Nanobody design against a bacterial cupin type-2 domain-containing protein

Target sequence: MSDSNWKVFVVDALRSQLDGAPVEYQEFLKVLALSCGIYHLAAGSTDMQSPHDEDEVYHVLSGRARMRLGDEERDVTPGTLLYVGATTDHSFFEIEEDMTLLVFFTGTAG

Starting nanobody, numbered sequentially along the chain: QVQLVESGGGLVQPGRSLRLSCAASGYTGGFAFTAWYRQAPGKQRELVASIFRGGGINYADSVKGRFTISRDNGKNTVYLQMNSLKPEDTAVYYCNVNSPGYWGQGTQVTVSS

In silico complex, binder last:
Amino acid sequence: MSDSNWKVFVVDALRSQLDGAPVEYQEFLKVLALSCGIYHLAAGSTDMQSPHDEDEVYHVLSGRARMRLGDEERDVTPGTLLYVGATTDHSFFEIEEDMTLLVFFTGTAG
Amino acid sequence: QVQLVESGGGLVQPGRSLRLSCAASGYTGGFAFTAWYRQAPGKQRELVASIFRGGGINYADSVKGRFTISRDNGKNTVYLQMNSLKPEDTAVYYCNVNSPGYWGQGTQVTVSS
């Protein structure tokens, strides 16, 4: 395979590669500036996160849950995009249906 | 290539503690996702605990309040502190990074009187 300056991913292919674990993350792209993965949280799972140094974007592909963002809470459903700046407290909770999301992280200087 | 080595298993009495370690080599950069799984004889492998990007922590209901997952990115090591061990915790414990990515060989934990 060639080392081109571009890559193409198909979301349905990424989803089919998940192996059915209740909580699972598969990184599908990692370059200097960013990394991307697909994240799965079964209904009833807990996603307690601490603040971290990367900005991140979540793109909800399927499922139903709530998201804590600092002192605020939001419902999240398919199609929701969430930007979370570095060091901001956030977590998914009340996961009522299996969640699958794309996650994009900023890279750090190497 | 990435290699994972689990350690810290053993035979202990109920109510005691063990600390499992998963050391990774051959990988540059931090892992976004690390998980501990266990497999008891005759059962399917099950997720015990996971840690996502240093903060997204999940536990199986059967271990909540007793087990703690933690990560030392500086040493590419993930730990599982197992307190108040029960006979039902008897299993081979495996670590996994960037599931379904890389797996270790497993470490046996046996809890019996």
């Amino acid at each position: 395979m060639s080392d081109s300056n571009w890559k193409v991913f198909v979301v349905d292919a990424l989803r089919s590669q998940l192996d059915g674990a209740p909580v699972e993350y598969q990184e599908f792209l990692k370059v200097l500036a960013l990394s991307c993965g697909i994240y799965h949280l079964a209904a009833g799972s807990t996603d307690m996160q601490s603040p971290h140094d990367e900005d991140e974007v979540y793109h909800v592909l399927s499922g139903r849950a709530r998201m804590r963002l600092g002192d605020e809470e939001r419902d999240v459903t398919p199609g929701t995009l969430l930007y979370v700046g570095a060091t901001t407290d956030h977590s998914f909770f009340e996961i009522e249906e299996d969640m699958t999301l794309l996650v994009f992280f900023t890279g750090t200087a190497g | 290539q990435v290699q994972l080595v689990e350690s810290g298993g053993g035979l202990v009495q109920p109510g005691r503690s063990l600390r499992l370690s998963c050391a990774a080599s051959g990988y540059t950069g931090g892992f976004a996702f690390t998980a501990w799984y266990r497999q008891a004889p005759g059962k399917q492998r099950e997720l015990v605990a996971s840690i996502f990007r240093g903060g997204g922590i999940n536990y199986a209901d059967s271990v909540k309040g007793r087990f703690t997952i933690s990560r030392d990115n500086g040493k590419n090591t993930v730990y599982l502190q197992m307190n108040s061990l029960k006979p039902e915790d008897t299993a081979v414990y495996y670590c996994n990074v960037n599931s379904p990515g890389y797996w270790g060989q497993g470490t046996q934990v046996t809890v019996s009187s």

All structures and outcomes here are computed, and none has been tested experimentally.

Trial 1 makes Asn58Arg + Ser99Ala, in CDR2 and CDR3. The starting design has no reliable placement on the target, so neither old residue has known partners. Predicted affinity is lower. The variant cannot be placed either, leaving no contacts to explain the result.

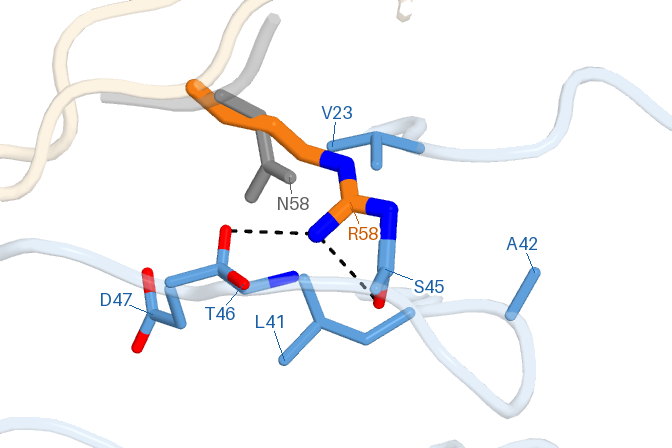
Asn58Arg near target Val23, Leu41 and Thr46, with the old side chain gray, the new one orange and target residues blue. Throughout, dashed lines are the polar contacts of just the one model drawn; only those that persist from model to model count as bonds in the text.

Trial 2 tries Phe52Trp + Gly55Ser + Pro100Asn on the same start, enlarging two CDR2 residues and removing a CDR3 proline. The set is computed to be unfavorable, and the binding mode stays uncertain.

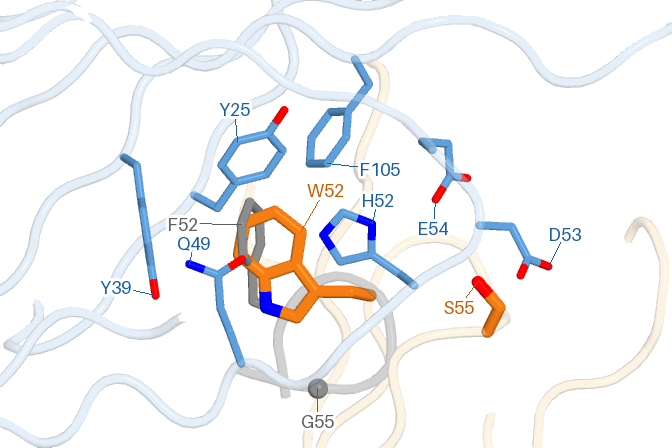
Phe52Trp and Gly55Ser with target Tyr25, Tyr39 and Phe105.

Trial 3, Phe33Pro + Ser50Gly + Gly56Tyr, removes a CDR1 ring and adds one in CDR2, again without known contacts. Predicted binding is reduced. No dependable pose emerges to suggest why.

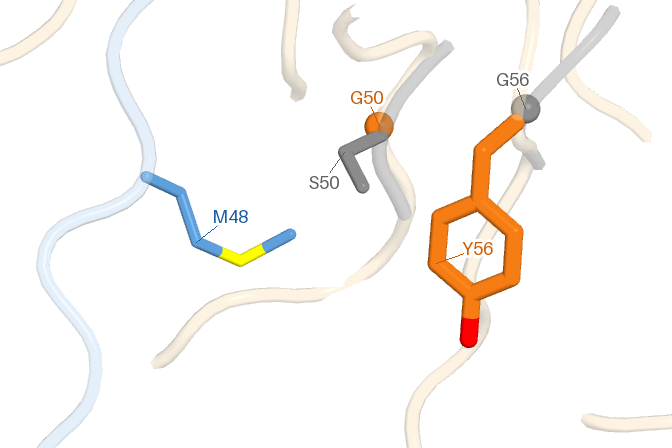
Gly56Tyr and Ser50Gly near target Met48, with the old binder overlaid on the new pose.

Trial 4 is the single swap Gly101Arg, which puts a long, positive side chain at a CDR3 position that had none. It is predicted to strengthen binding and becomes the working design. A credible pose appears, with Arg101 forming salt bridges to target Asp19 and Glu24. Pairing with these acids probably helps settle the nanobody in one orientation.

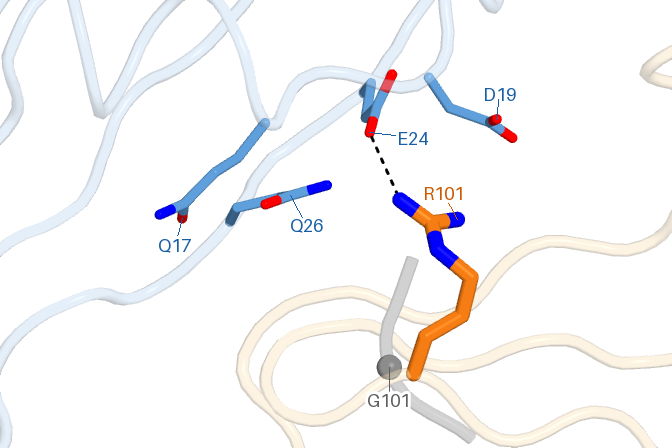
Gly101Arg with target Gln17, Asp19, Glu24 and Gln26.

Trial 5 makes Phe52Arg + Asn98Asp. Phe52 rests on target Tyr25, Tyr39, Val103 and Phe105, while Asn98 in CDR3 hydrogen bonds to the backbone of target Tyr25 and lies against Gln26. Predicted affinity is much lower, and the pose becomes uncertain. Burying a charge in an aromatic patch is likely costly, and aspartate lacks asparagine's side-chain hydrogen bond donor; either could be responsible.

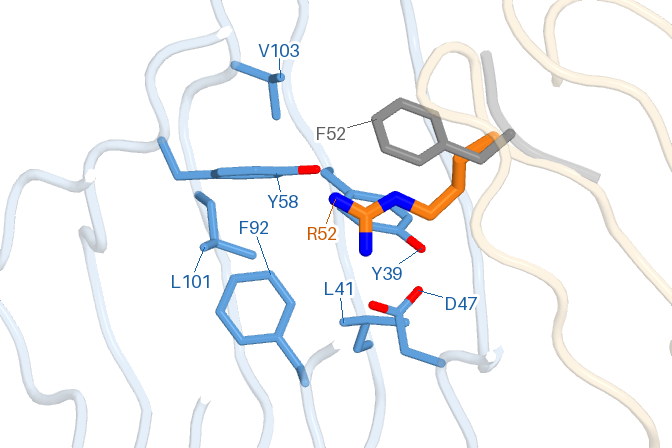
Phe52Arg overlaid on the earlier pose, with target Tyr39, Leu41, Tyr58 and Val103.

Trial 6 tries Phe52Tyr + Asn58Tyr. Phe52 occupies that same patch, and Asn58 contacts target Val23 and hydrogen bonds to the backbone of Thr46. Predicted binding is improved, and both swaps enter the working design. Tyr52 stays against target Tyr25, Tyr39 and Phe105 and adds a hydrogen bond to the target's Tyr58. The binder's own Tyr58 lies on target Val23 and Ser45. The added hydroxyl and broader ring may together outweigh the lost contacts, which include a backbone hydrogen bond from binder Gly55 to target Ser50.

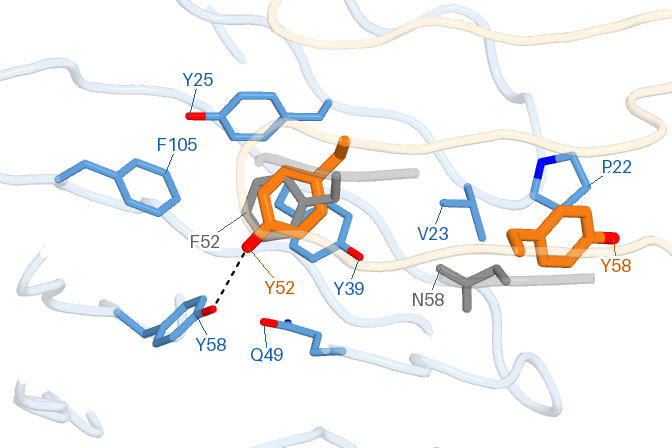
Phe52Tyr and Asn58Tyr with target Val23, Tyr25, Tyr39 and Tyr58.

Trial 7 combines Phe33Leu + Arg53Lys + Ser99Arg. Phe33 covers target Val23, Glu24 and Tyr25. Arg53 in CDR2 forms salt bridges with target Glu27 and Glu54, hydrogen bonds to Ser35 and leans on Phe105, close to the like charge of Lys30. Ser99 lies against target Glu27 and bonds to its backbone. The combination is computed to be strongly unfavorable, and no clear pose remains. Lysine may be unable to reproduce arginine's many-sided bonding, but the other swaps also alter contact residues.

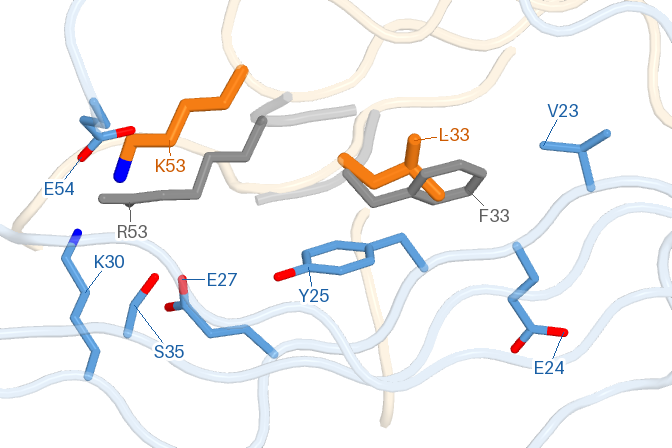
Arg53Lys and Phe33Leu overlaid on the earlier pose, with target Val23, Tyr25, Glu27 and Glu54.

Trial 8 makes Ser50Ala + Arg53Lys + Arg101Met. Ser50 in CDR2 only grazes target Val23, whereas the two arginines pair with target Glu27 and Glu54, and with Asp19 and Glu24, respectively. Predicted affinity falls sharply, with no reliable placement. Methionine cannot form salt bridges, so altering both charged anchors at once is a plausible cause.

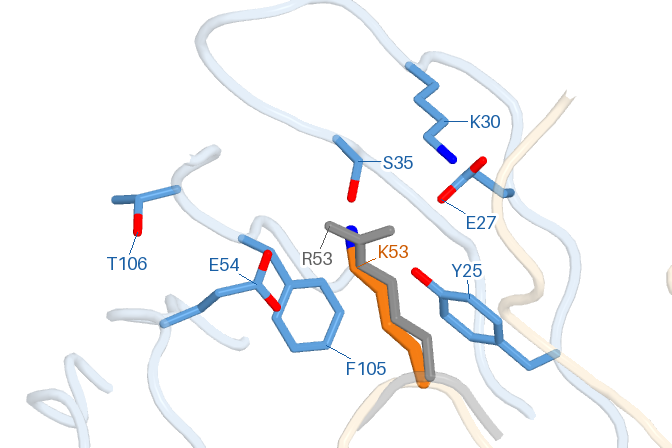
Arg53Lys overlaid on the earlier pose, with target Glu27, Lys30, Ser35 and Glu54.

Trial 9 tries Ala32Ser + Arg53Ser + Tyr58Trp. Ala32 in CDR1 touches target Tyr25 and Glu27, Arg53 bridges target Glu27 and Glu54, and binder Tyr58 rests on target Val23 and Ser45. The set is predicted to weaken binding, though a pose survives. Ser32 keeps only target Tyr25, Trp58 lies on target Pro22 and Val23, and Ser53 just brushes target Ser50, Pro51 and Phe105. Binder Asn98 also loses its bond to target Tyr25. The missing salt bridges probably contribute.

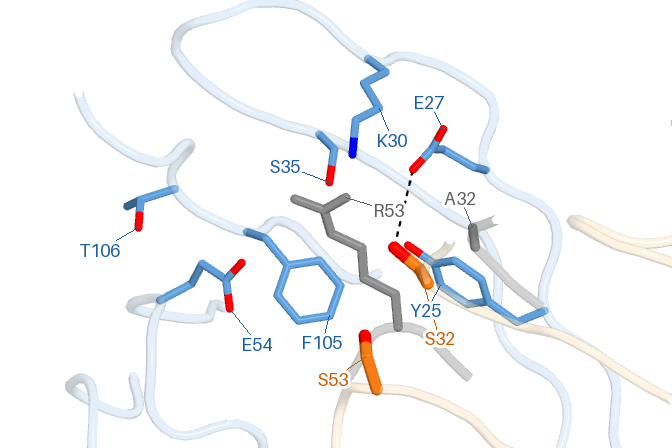
Arg53Ser and Ala32Ser with target Tyr25, Glu27, Glu54 and Phe105.

Trial 10 changes only the CDR2 ring lying on target Val23 and Ser45, with Tyr58Arg. Predicted binding is greatly reduced, and the model no longer settles on a pose. The surface around target Val23 probably suits a neutral residue better than a charged one, consistent with Arg58 also appearing in the unfavorable first trial.

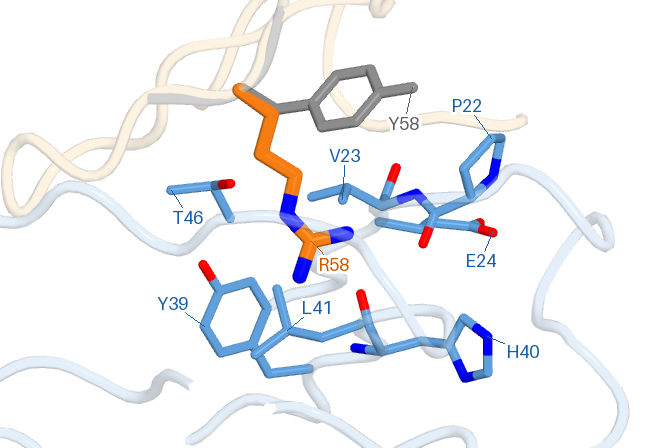
Tyr58Arg overlaid on the earlier pose, with target Pro22, Val23 and Tyr39.

Trial 11 makes Gly54Asn + Ser99Val. Gly54 in CDR2 lightly contacts target Gln49, Ser50, His52 and Phe105, and Ser99 hydrogen bonds to the backbone of target Glu27. Predicted affinity is far lower, and the placement is again uncertain. Valine has no hydroxyl to offer, and there may be little room for a side chain at position 54.

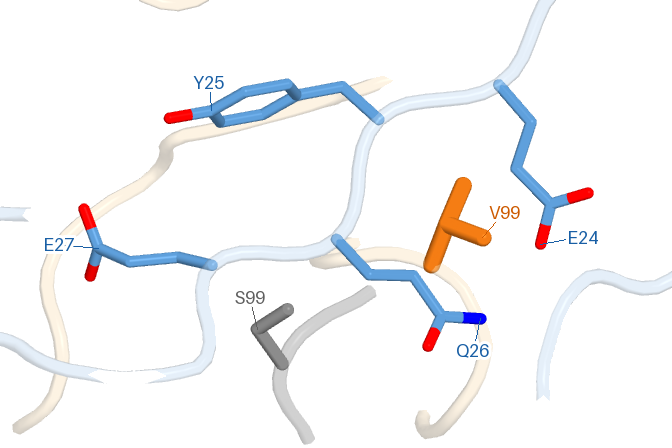
Ser99Val overlaid on the earlier pose, with target Tyr25, Gln26 and Glu27.

Trial 12 brings Tyr27Arg + Ala32Ile + Ile57Asn. Tyr27 in CDR1 has no lasting contact, Ala32 touches target Tyr25 and Glu27, and Ile57 in CDR2 shares a backbone hydrogen bond with target Met48. The trio is computed to be favorable and is carried forward.

The pose shifts. Arg27 takes over the salt bridge to target Glu27, near Lys30, while binder Arg53 leaves both and engages target His52. Ile32 reaches target Tyr25 and Phe105, binder Tyr52 trades Phe105 for target Gln49, and Asn57 only skims target Met48. Fuller nonpolar packing and a separate arginine for each glutamate may explain the gain.

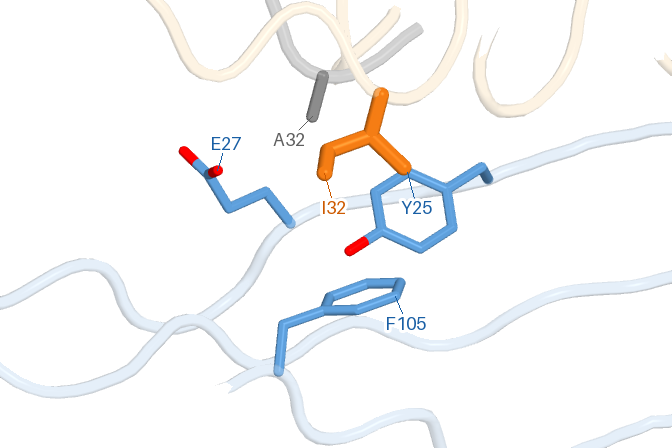
Ala32Ile with target Tyr25, Glu27 and Phe105.

Trial 13 tries Gly30Leu + Pro100Leu. Gly30 in CDR1 grazes target Glu27, and Pro100 sits against target Gln26. Predicted binding is reduced. Leu30 meets target Glu54, and Leu100 finds no consistent partner, although binder Ser99 now contacts target Gln26. A nonpolar side chain beside an acid may be a poor match.

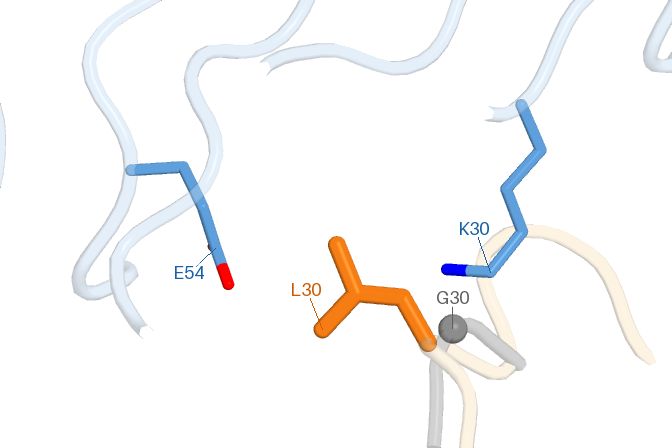
Gly30Leu, from the paired swap, with target Lys30 and Glu54.

Trial 14 makes Gly30Leu alone, replacing the same glycine beside target Glu27. This too is predicted to weaken binding. Leu30 holds no stable contact, and three others vanish: binder Tyr52 to target Tyr58, binder Asn98 to target Glu27, and binder Pro100 to target Gln26. Leucine seems to disturb the fit while offering nothing to this charged edge of the site.

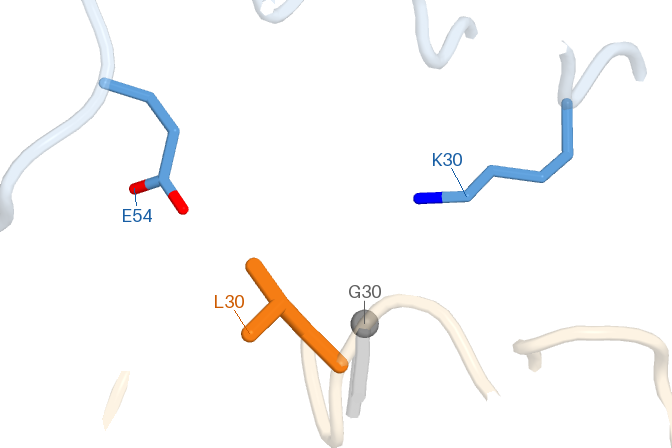
Gly30Leu alone, with target Lys30 and Glu54.

Trial 15 combines Thr34Gly + Gly56Ala + Pro100Leu. Thr34 in CDR1 has no regular partner, Gly56 in CDR2 makes a backbone hydrogen bond with target Met48, and Pro100 touches target Gln26. Predicted affinity is higher, and all three join the working design.

Gly34 and Ala56 make no persistent contacts. Leu100 packs against target Leu18 and bonds through its backbone to Gln26. Binder Asn57 and Ser99 gain hydrogen bonds to target Tyr39 and Gln26, respectively. Binder Arg27 moves clear of target Lys30, and Asn98 loses a bond to target Glu27. Leu100 may contribute, but it lacked these contacts in trial 13, so its value probably depends on the accompanying swaps.

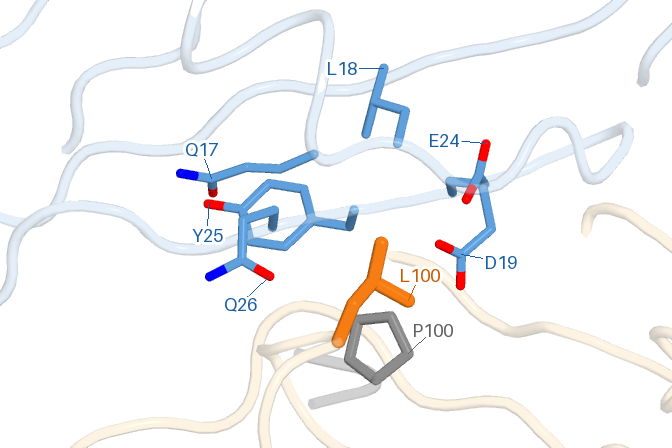
Pro100Leu with target Leu18, Glu24 and Gln26.

Trial 16 makes Ile32Ala + Leu100Ile. Ile32 lies on target Tyr25 and Phe105, and Leu100 engages target Leu18 and Gln26. The pair is computed to be unfavorable. Ala32 keeps both partners with a smaller surface, while Ile100 loses its hold. Binder Asn98 gains contacts with target Tyr25 and Glu27, but Arg27 is again near target Lys30. Isoleucine's branch next to the backbone may prevent the fit that leucine achieves.

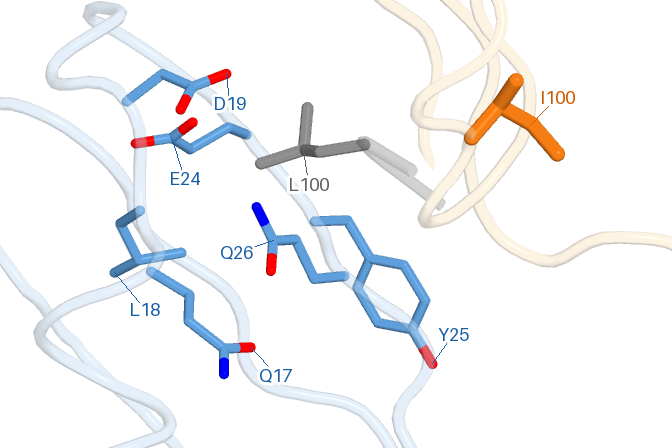
Leu100Ile with target Leu18, Glu24 and Gln26.

Trial 17 tries Gly30Gln + Tyr52Phe + Arg101Lys. Gly30 has no steady partner, and Tyr52 contacts target Tyr25, Tyr39 and Gln49 and bonds to target Tyr58. Arg101 now only brushes target Gln17 and Gln26. Predicted binding is essentially unchanged, so the working design stays. Gln30 hydrogen bonds to target Glu54, Phe52 keeps only target Tyr25 and Tyr39, and Lys101 grazes target Gln26. One hydrogen bond may offset the loss of another.

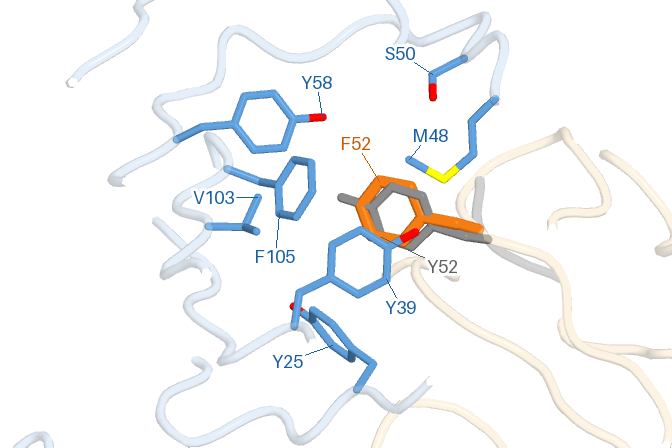
Tyr52Phe with target Tyr25, Tyr39, Tyr58 and Phe105.

Trial 18 is Phe33Asn, replacing the ring that spans target Val23, Glu24 and Tyr25. It is predicted to weaken binding severely, and no trustworthy pose remains. A small polar amide probably cannot supply the broad nonpolar cover that this strand needs.

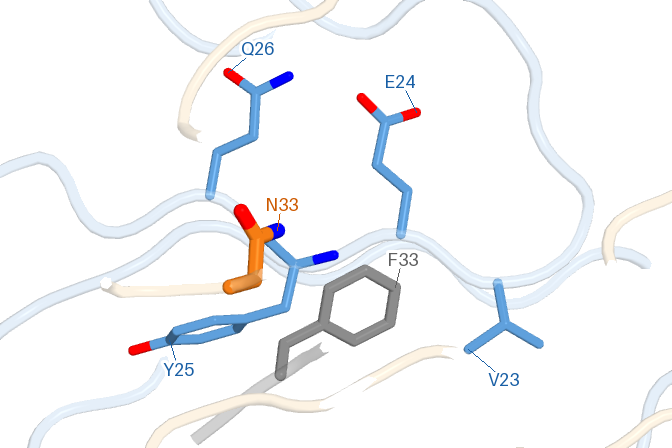
Phe33Asn overlaid near target Val23, Glu24, Tyr25 and Gln26.

The best design overall comes from trial 15 and carries Tyr27Arg + Ala32Ile + Thr34Gly + Phe52Tyr + Gly56Ala + Ile57Asn + Asn58Tyr + Pro100Leu + Gly101Arg. Its predicted affinity is far higher than that of the start, though the modelled interface is only moderately certain.

Final sequence: QVQLVESGGGLVQPGRSLRLSCAASGRTGGFIFGAWYRQAPGKQRELVASIYRGGANYYADSVKGRFTISRDNGKNTVYLQMNSLKPEDTAVYYCNVNSLRYWGQGTQVTVSS

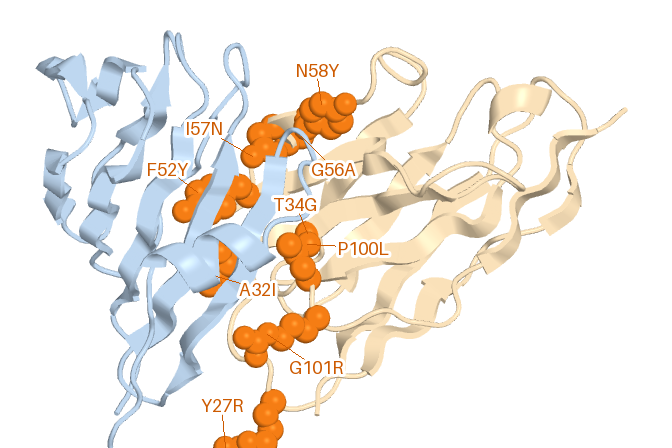
The final complex, with the target pale blue, the binder pale orange and side chains that differ from the start as orange spheres.

The predictions favor a binder that covers the target's Val23 to Tyr25 strand and nearby Tyr39 and Phe105 with aromatic and nonpolar groups. Phe33, Tyr or Phe at 52, Tyr58 and Ile32 provide this cover. Framework Leu47 extends it over target Ala21 to Val23, and Leu100 reaches target Leu18.

Around that core, the predictions favor Arg53 against target His52, Glu54 and Phe105, and small polar residues that hydrogen bond: Asn57 to target Tyr39, Ser99 to target Gln26, and Asn98, through its backbone, to target Glu27. Arg101 first gives a clear pose, but its salt bridges do not persist.

The clearest swaps to avoid, each unfavorable alone in the predictions, are Phe33Asn, Tyr58Arg and Gly30Leu. Arginine at 52 and replacements for Arg53 or Ser99 also fare poorly, though only in combinations, so their individual costs are less certain.